# Designing a minibinder against a bacterial ATPase

The target is a bacterial ATPase, or possibly one domain of it.

Target sequence: MSIEYGVTLSAGSDSVVSKQVVIDAPADHVFDVFTRSFDLWWPRKNHIGASERFTAILEPWVGGRWYERGEDGSECDWGRVLAWEPPHRLLLSWQIDGDWRTDPDFVTEVEVRFYSETTHRTRVELEHRLLERYGDKLATMRAAFDSPNGWAGALAAMARLAEEMR

Starting binder sequence: SEEEKRLINRMREELQRLYNDLVLRFLEKRKGGDEGAEDFREFVRRFYRRLSEAMETDDLDELFSALVELEEDFEERLSSQ

The predicted pose of the binder on its target:
Amino acid sequence: MSIEYGVTLSAGSDSVVSKQVVIDAPADHVFDVFTRSFDLWWPRKNHIGASERFTAILEPWVGGRWYERGEDGSECDWGRVLAWEPPHRLLLSWQIDGDWRTDPDFVTEVEVRFYSETTHRTRVELEHRLLERYGDKLATMRAAFDSPNGWAGALAAMARLAEEMR
Amino acid sequence: SEEEKRLINRMREELQRLYNDLVLRFLEKRKGGDEGAEDFREFVRRFYRRLSEAMETDDLDELFSALVELEEDFEERLSSQ
């Protein structure tokens, strides 16, 4: 416990971004808003493709994609659905590299867990991990994901929609 | 086949578009204090459950049938407002 130099503890904490939000709605409702209403809550400024006008799609099955489709018909893949366990767990790959380009051989993970605190209240925990794979881009990419406009802003938008749709 | 997969994806996107439109209409009704907002919310919830069932199939004929039925229900509901 007292050994901190030369240990991967700081690399471990640097390799993960964790965010959470509490939503006054049941877990099955929150899971459905997160997934089926993905396009409605995904922040419009969080696009990777060339088009500022896009639809965000999350395919609701293991092996499906999550991606953006620009109004010009172009697509930019973000990754794949690795686990689909309604109403409690979603695991996605994030395959956007340190230059903000899709790379099918580059993989980080986004796990979303939906905990029922009561029958009418859900805690959502999002964990973006394996960020050490960014190498020399780790600090920059982690800062983007950790910023108010990163996962925290996205989860806040999702939470607002989920409560509005109660 | 790749052609079949593309058609399935397109149909799923169309179902998502209809659902998104219903959600936005519901939210507008609620913000405006429309007395029918809660009845419309129940319609949106039933539509979503049927859409969720349709999204779970990768059988093209089943998905197409679901799309036609849901499009008809969508238009019928909006015409009766």

All structures and shifts in binding described here are computational predictions, not experimental observations.

## Design 1: p.Val23Leu

Q: What happens when Val23, in the binder's first helix, becomes leucine?

A: The design is predicted to bind far worse. Val23 rests against the target's Leu40 and Met165, whereas the leucine version cannot be placed reliably on the target. This hydrophobic spot may lack room for a longer side chain. The starting sequence remains the current lead.

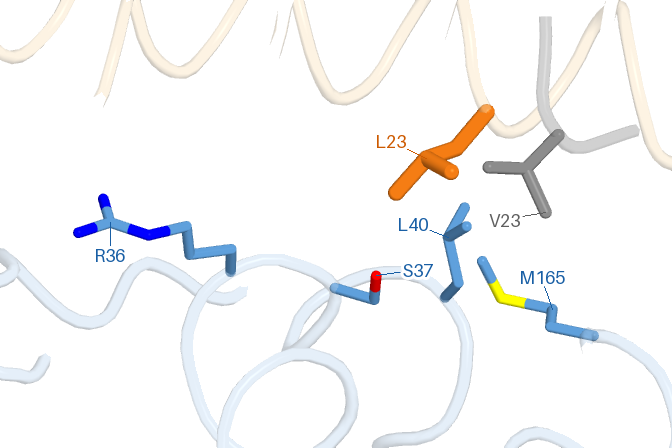
The p.Val23Leu change, with the old side chain in gray, the new one in orange, and target residues Arg36, Ser37, Leu40 and Met165 in blue. Here and below, any dashes link polar atoms that lie close in one sampled model; some don't hold up in repeat predictions, and the text doesn't count them.

## Design 2: p.Arg41Ala

Q: How does the binder fare with alanine replacing Arg41 in its second helix?

A: The change is predicted to be harmless but offers no gain, so it is not kept. Alanine gives up a hydrogen bond to the backbone of target Arg166, and binder Glu13 loses one to target Tyr67. Neither bond appears essential.

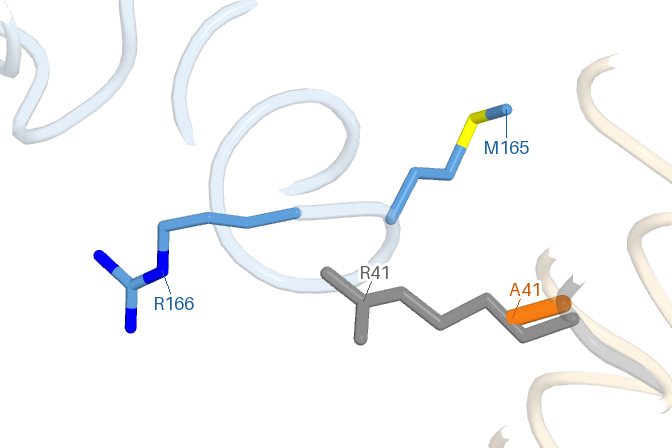
The p.Arg41Ala change beside target Met165 and Arg166.

## Design 3: p.Lys31Arg and p.Met55Phe

Q: What follows from pairing p.Lys31Arg in the first helix with p.Met55Phe in the second?

A: The pair is expected to enhance affinity, and this design becomes the current lead. Arg31 forms a salt bridge with target Glu164, where lysine had no lasting partner. Phe55 keeps methionine's contact with target Arg36 and adds Pro60, whose ring is a natural partner for an aromatic side chain. Either change, or both, could be responsible.

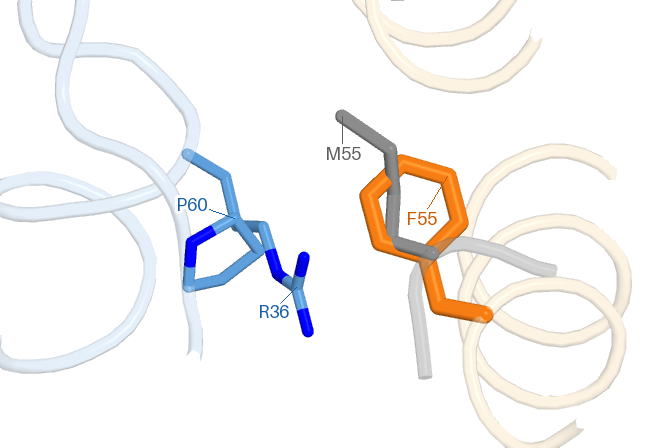
The p.Met55Phe change with target Arg36 and Pro60.

## Design 4: p.Glu13Leu

Q: What does leucine do in place of Glu13 in the first helix?

A: It is predicted to strengthen binding and is carried forward. Glu13 makes a hydrogen bond to target Tyr67 and a salt bridge with target Arg69, but lies near the target's negatively charged Glu59. Leucine instead sits against target Glu59 and Trp61. Removing repulsion and adding nonpolar contact plausibly outweigh the lost bonds.

Other contacts shift too: binder Asn20 and Ser52 gain hydrogen bonds to target Arg36, while binder Gln16 loses its own.

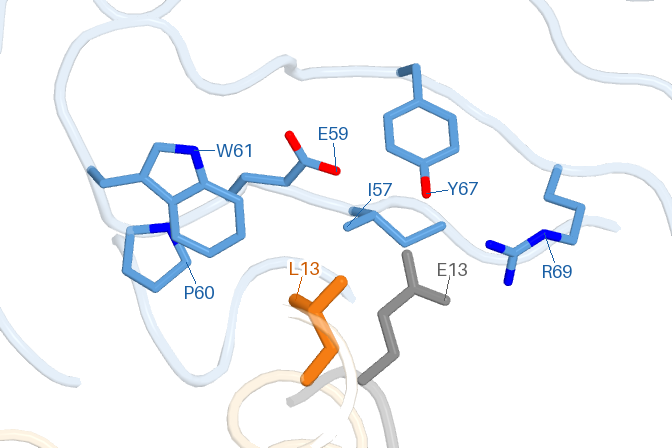
The p.Glu13Leu change among target Glu59, Trp61, Tyr67 and Arg69.

## Design 5: p.Leu24Ile

Q: Does it matter if Leu24, in the first helix, becomes isoleucine?

A: The design ranks about the same, and the current lead keeps leucine. Both isomers lean on target Leu40, suggesting that this hydrophobic contact tolerates either branching pattern.

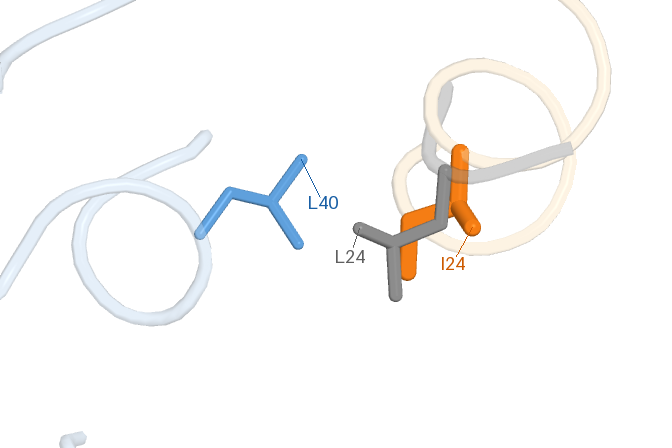
The p.Leu24Ile change next to target Leu40.

## Design 6: p.Gln16Met and p.Phe26Trp

Q: How do two changes in the first helix, p.Gln16Met and p.Phe26Trp, perform together?

A: They are predicted to be helpful, and both enter the current lead. Gln16 contacts target Arg36, while the flexible, nonpolar methionine also reaches Pro60. Phe26 only grazes target Glu164, while the larger tryptophan settles against target Met165. Both may bury more hydrophobic surface, though their contributions cannot be separated.

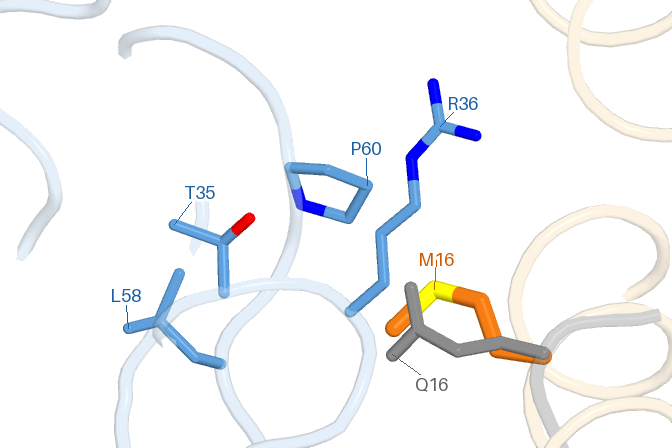
The p.Gln16Met change with target Thr35, Arg36, Leu58 and Pro60.

## Design 7: p.Phe55Tyr

Q: What is the effect of turning Phe55, in the second helix, into tyrosine?

A: This is expected to reduce affinity, so phenylalanine stays. In the current lead, Phe55 just brushes target Pro60, and tyrosine makes fuller contact with it, so the contacts do not explain the loss. One possibility is that the added hydroxyl is partly buried without a hydrogen-bond partner.

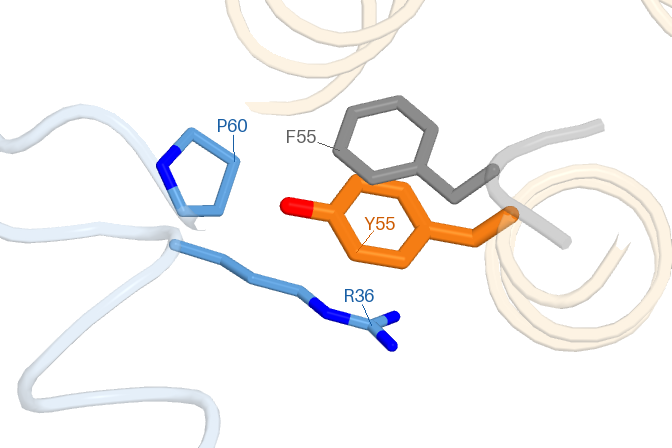
The p.Phe55Tyr change near target Arg36 and Pro60.

## Design 8: p.Leu13Glu

Q: What if Leu13, in the first helix, returns to glutamate?

A: The reversal ranks worse, and leucine is retained. Glutamate recovers its bonds to target Tyr67 and Arg69 and touches target Ile57. However, it leaves target Trp61 and again puts negative charge near target Glu59. As in design 4, a nonpolar side chain seems to suit this position better than an acidic one.

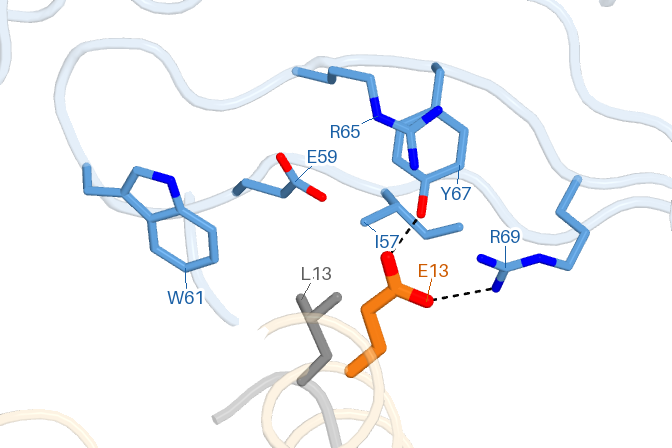
The p.Leu13Glu change among target Ile57, Glu59, Trp61, Tyr67 and Arg69.

## Design 9: p.Thr57Ser

Q: How does serine compare with Thr57, in the loop after the second helix?

A: The serine design is predicted to bind better and becomes the current lead. Neither residue has a persistent contact with the target. Elsewhere, binder Glu56 gains a hydrogen bond to target Trp84 and binder Phe55 regains contact with target Arg36, while binder Leu13 loses touch with target Glu59. The effect is probably indirect: removing threonine's methyl group may let the loop position its neighbours differently.

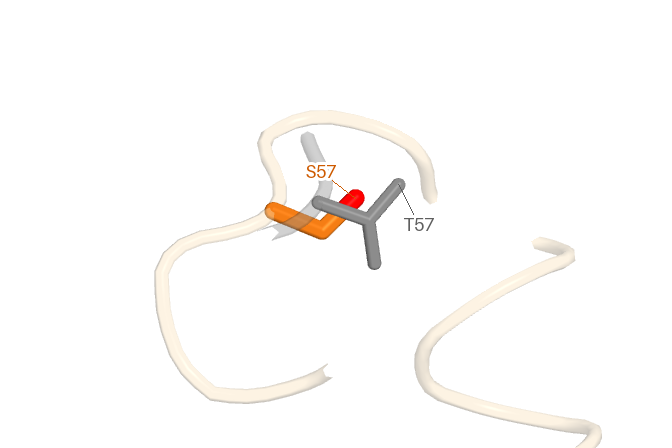
The p.Thr57Ser change, with the old binder laid onto the new pose and no target residue close enough to draw.

## Design 10: p.Tyr19Val

Q: What comes of exchanging Tyr19, in the first helix, for valine?

A: The change is predicted to be very harmful and is dropped. Tyrosine lies against target Met165, whereas the short valine makes no lasting contact. Binder Tyr48 also trades its hydrogen bond to target Asp32 for contacts with target Ser37 and Met165. The ring at position 19 may fill space that keeps neighbouring contacts in place, and valine's lower helix preference could add to the cost.

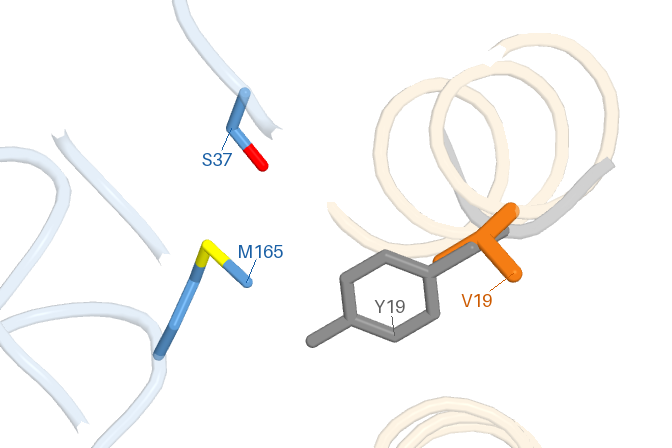
The p.Tyr19Val change with target Ser37 and Met165.

## Design 11: p.Tyr48Leu and p.Ser52Lys

Q: How does the binder respond to p.Tyr48Leu with p.Ser52Lys, one turn apart in the second helix?

A: Predicted binding is essentially unchanged, and the current lead stands. Leu48 still touches target Asp32 but cannot make tyrosine's hydrogen bond to it. Lys52 loses serine's hydrogen bond to target Arg36, yet lies along that residue and forms a salt bridge with Asp32. The new charge pairing may offset the lost bonds.

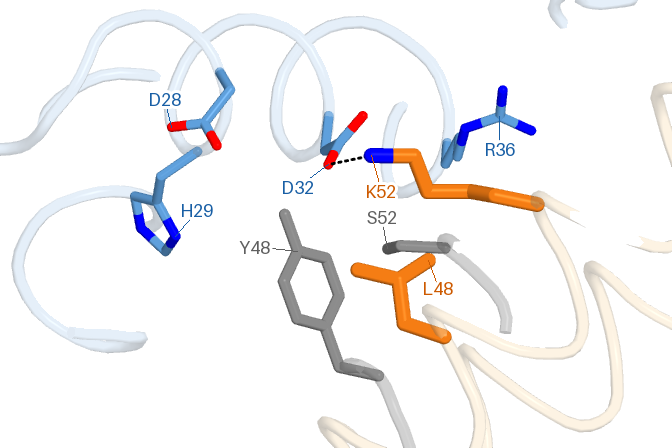
The p.Tyr48Leu and p.Ser52Lys changes with target Asp28, His29, Asp32 and Arg36.

## Design 12: p.Tyr48Gln and p.Ser52Gln

Q: What happens when the same two binder residues, Tyr48 and Ser52, both become glutamine?

A: This pair is predicted to weaken binding and is not adopted. Gln52 preserves the hydrogen bond to target Arg36, but Gln48 only skims target Asp32 and no longer bonds to it. Taken with design 11, this suggests that a firm polar partner for Asp32 matters, whichever position supplies it, although neither change is tested alone.

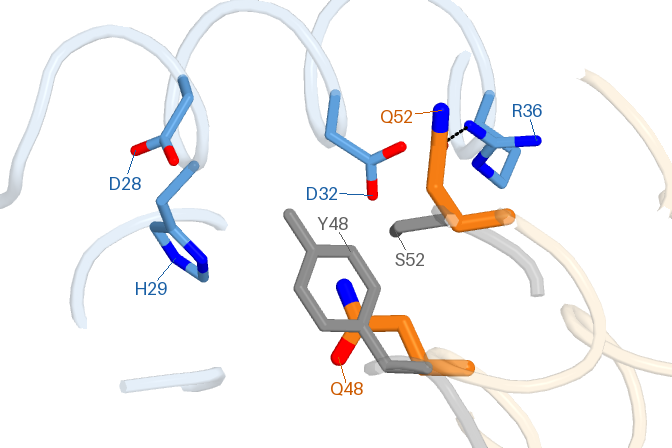
The p.Tyr48Gln and p.Ser52Gln changes with target Asp28, His29, Asp32 and Arg36.

## Design 13: p.Asn9Asp and p.Arg45Asp

Q: What results when aspartate replaces both Asn9 in the first helix and Arg45 in the second?

A: The design ranks far worse, and neither change is kept. Position 9 still rests on target Trp61, but now brings a charge against the ring. Position 45 loses its hydrogen bond to the backbone of target Arg166. Added negative charge may also suit this site poorly, given the target's Asp32, Glu59 and Glu164. The loss cannot be assigned to one change.

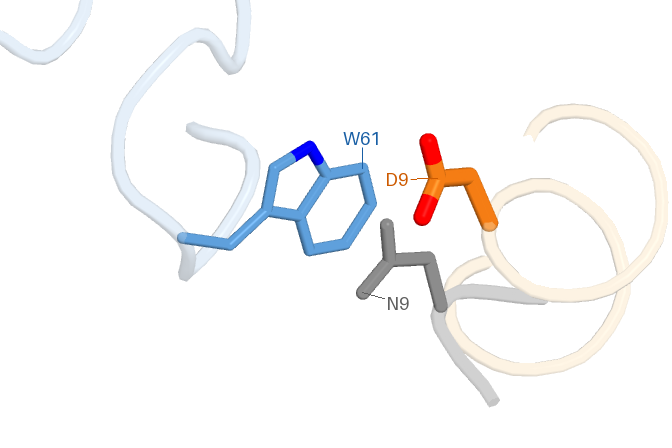
The p.Asn9Asp change beside target Trp61.

## Design 14: p.Glu56Ala

Q: How does alanine fare in place of the binder's loop residue Glu56?

A: It is predicted to be harmful, so glutamate stays. Alanine cannot accept the hydrogen bond from target Trp84, and binder Leu51 and Phe55 also lose contact with target Arg36. This fits the idea that Glu56 steadies this end of the interface.

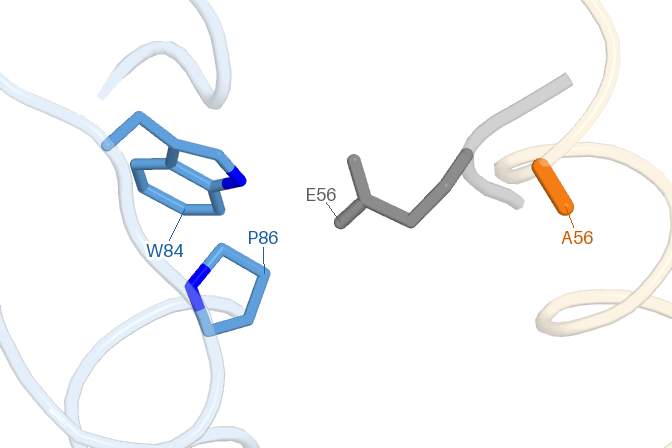
The p.Glu56Ala change near target Trp84 and Pro86.

## Design 15: p.Arg30Ser

Q: What does replacing Arg30, in the first helix, with serine do?

A: The change is expected to reduce affinity, and the current lead is unchanged. Arginine forms a salt bridge with target Glu164, which the short, neutral serine cannot make. The bond between binder Glu56 and target Trp84 also disappears, so the salt bridge may account for only part of the loss.

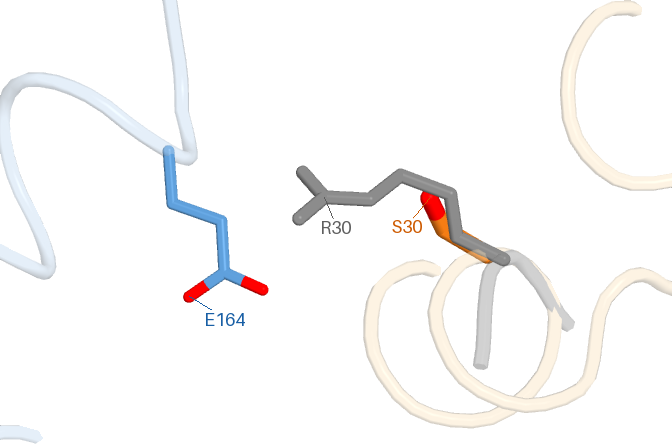
The p.Arg30Ser change beside target Glu164.

## What this target wants from a binder

The best overall is design 9, which is predicted to bind far better than the start and has a confidently modelled interface. It carries p.Glu13Leu, p.Gln16Met, p.Phe26Trp, p.Lys31Arg, p.Met55Phe and p.Thr57Ser.

Final binder sequence: SEEEKRLINRMRLELMRLYNDLVLRWLEKRRGGDEGAEDFREFVRRFYRRLSEAFESDDLDELFSALVELEEDFEERLSSQ

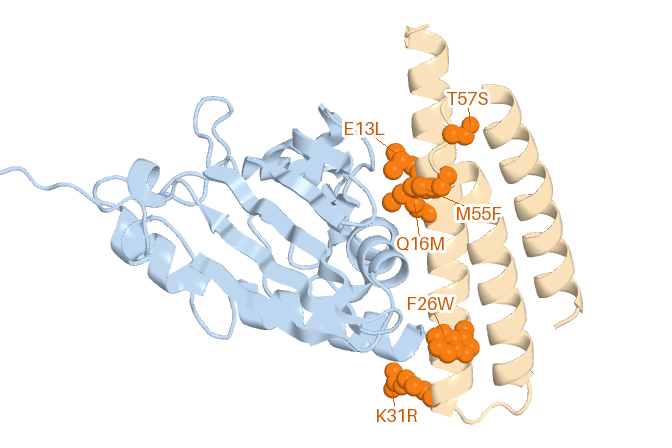
The whole final complex, with the target in pale blue, the binder in pale orange and the side chains that differ from the start as orange spheres.

The predictions favor a largely hydrophobic face on the binder's first helix. Leu13 covers target Trp61, and Met16 joins the second helix's Phe55 against target Arg36 and Pro60. Further along, the target's Leu40 and Met165 are covered by an aromatic Tyr19, a compact Val23, leucine or isoleucine at 24, and a broad Trp26.

Around this face, they favor well-matched polar partners: Arg30 for target Glu164, Glu56 for target Trp84, and Tyr48 for target Asp32, with Leu48 plus Lys52 an equivalent alternative. Serine is preferred to threonine at loop position 57. Binder Asn20, Arg45 and Ser52 also make hydrogen bonds to the target, though none is tested alone. Binder Arg41 appears dispensable, and Arg31 has no lasting contact in the final model.

The predictions argue against leucine at binder position 23, valine at 19, and paired aspartates at 9 and 45, all of which carry large penalties. They also disfavor glutamate at 13, tyrosine at 55, paired glutamines at 48 and 52, serine at 30 and alanine at 56.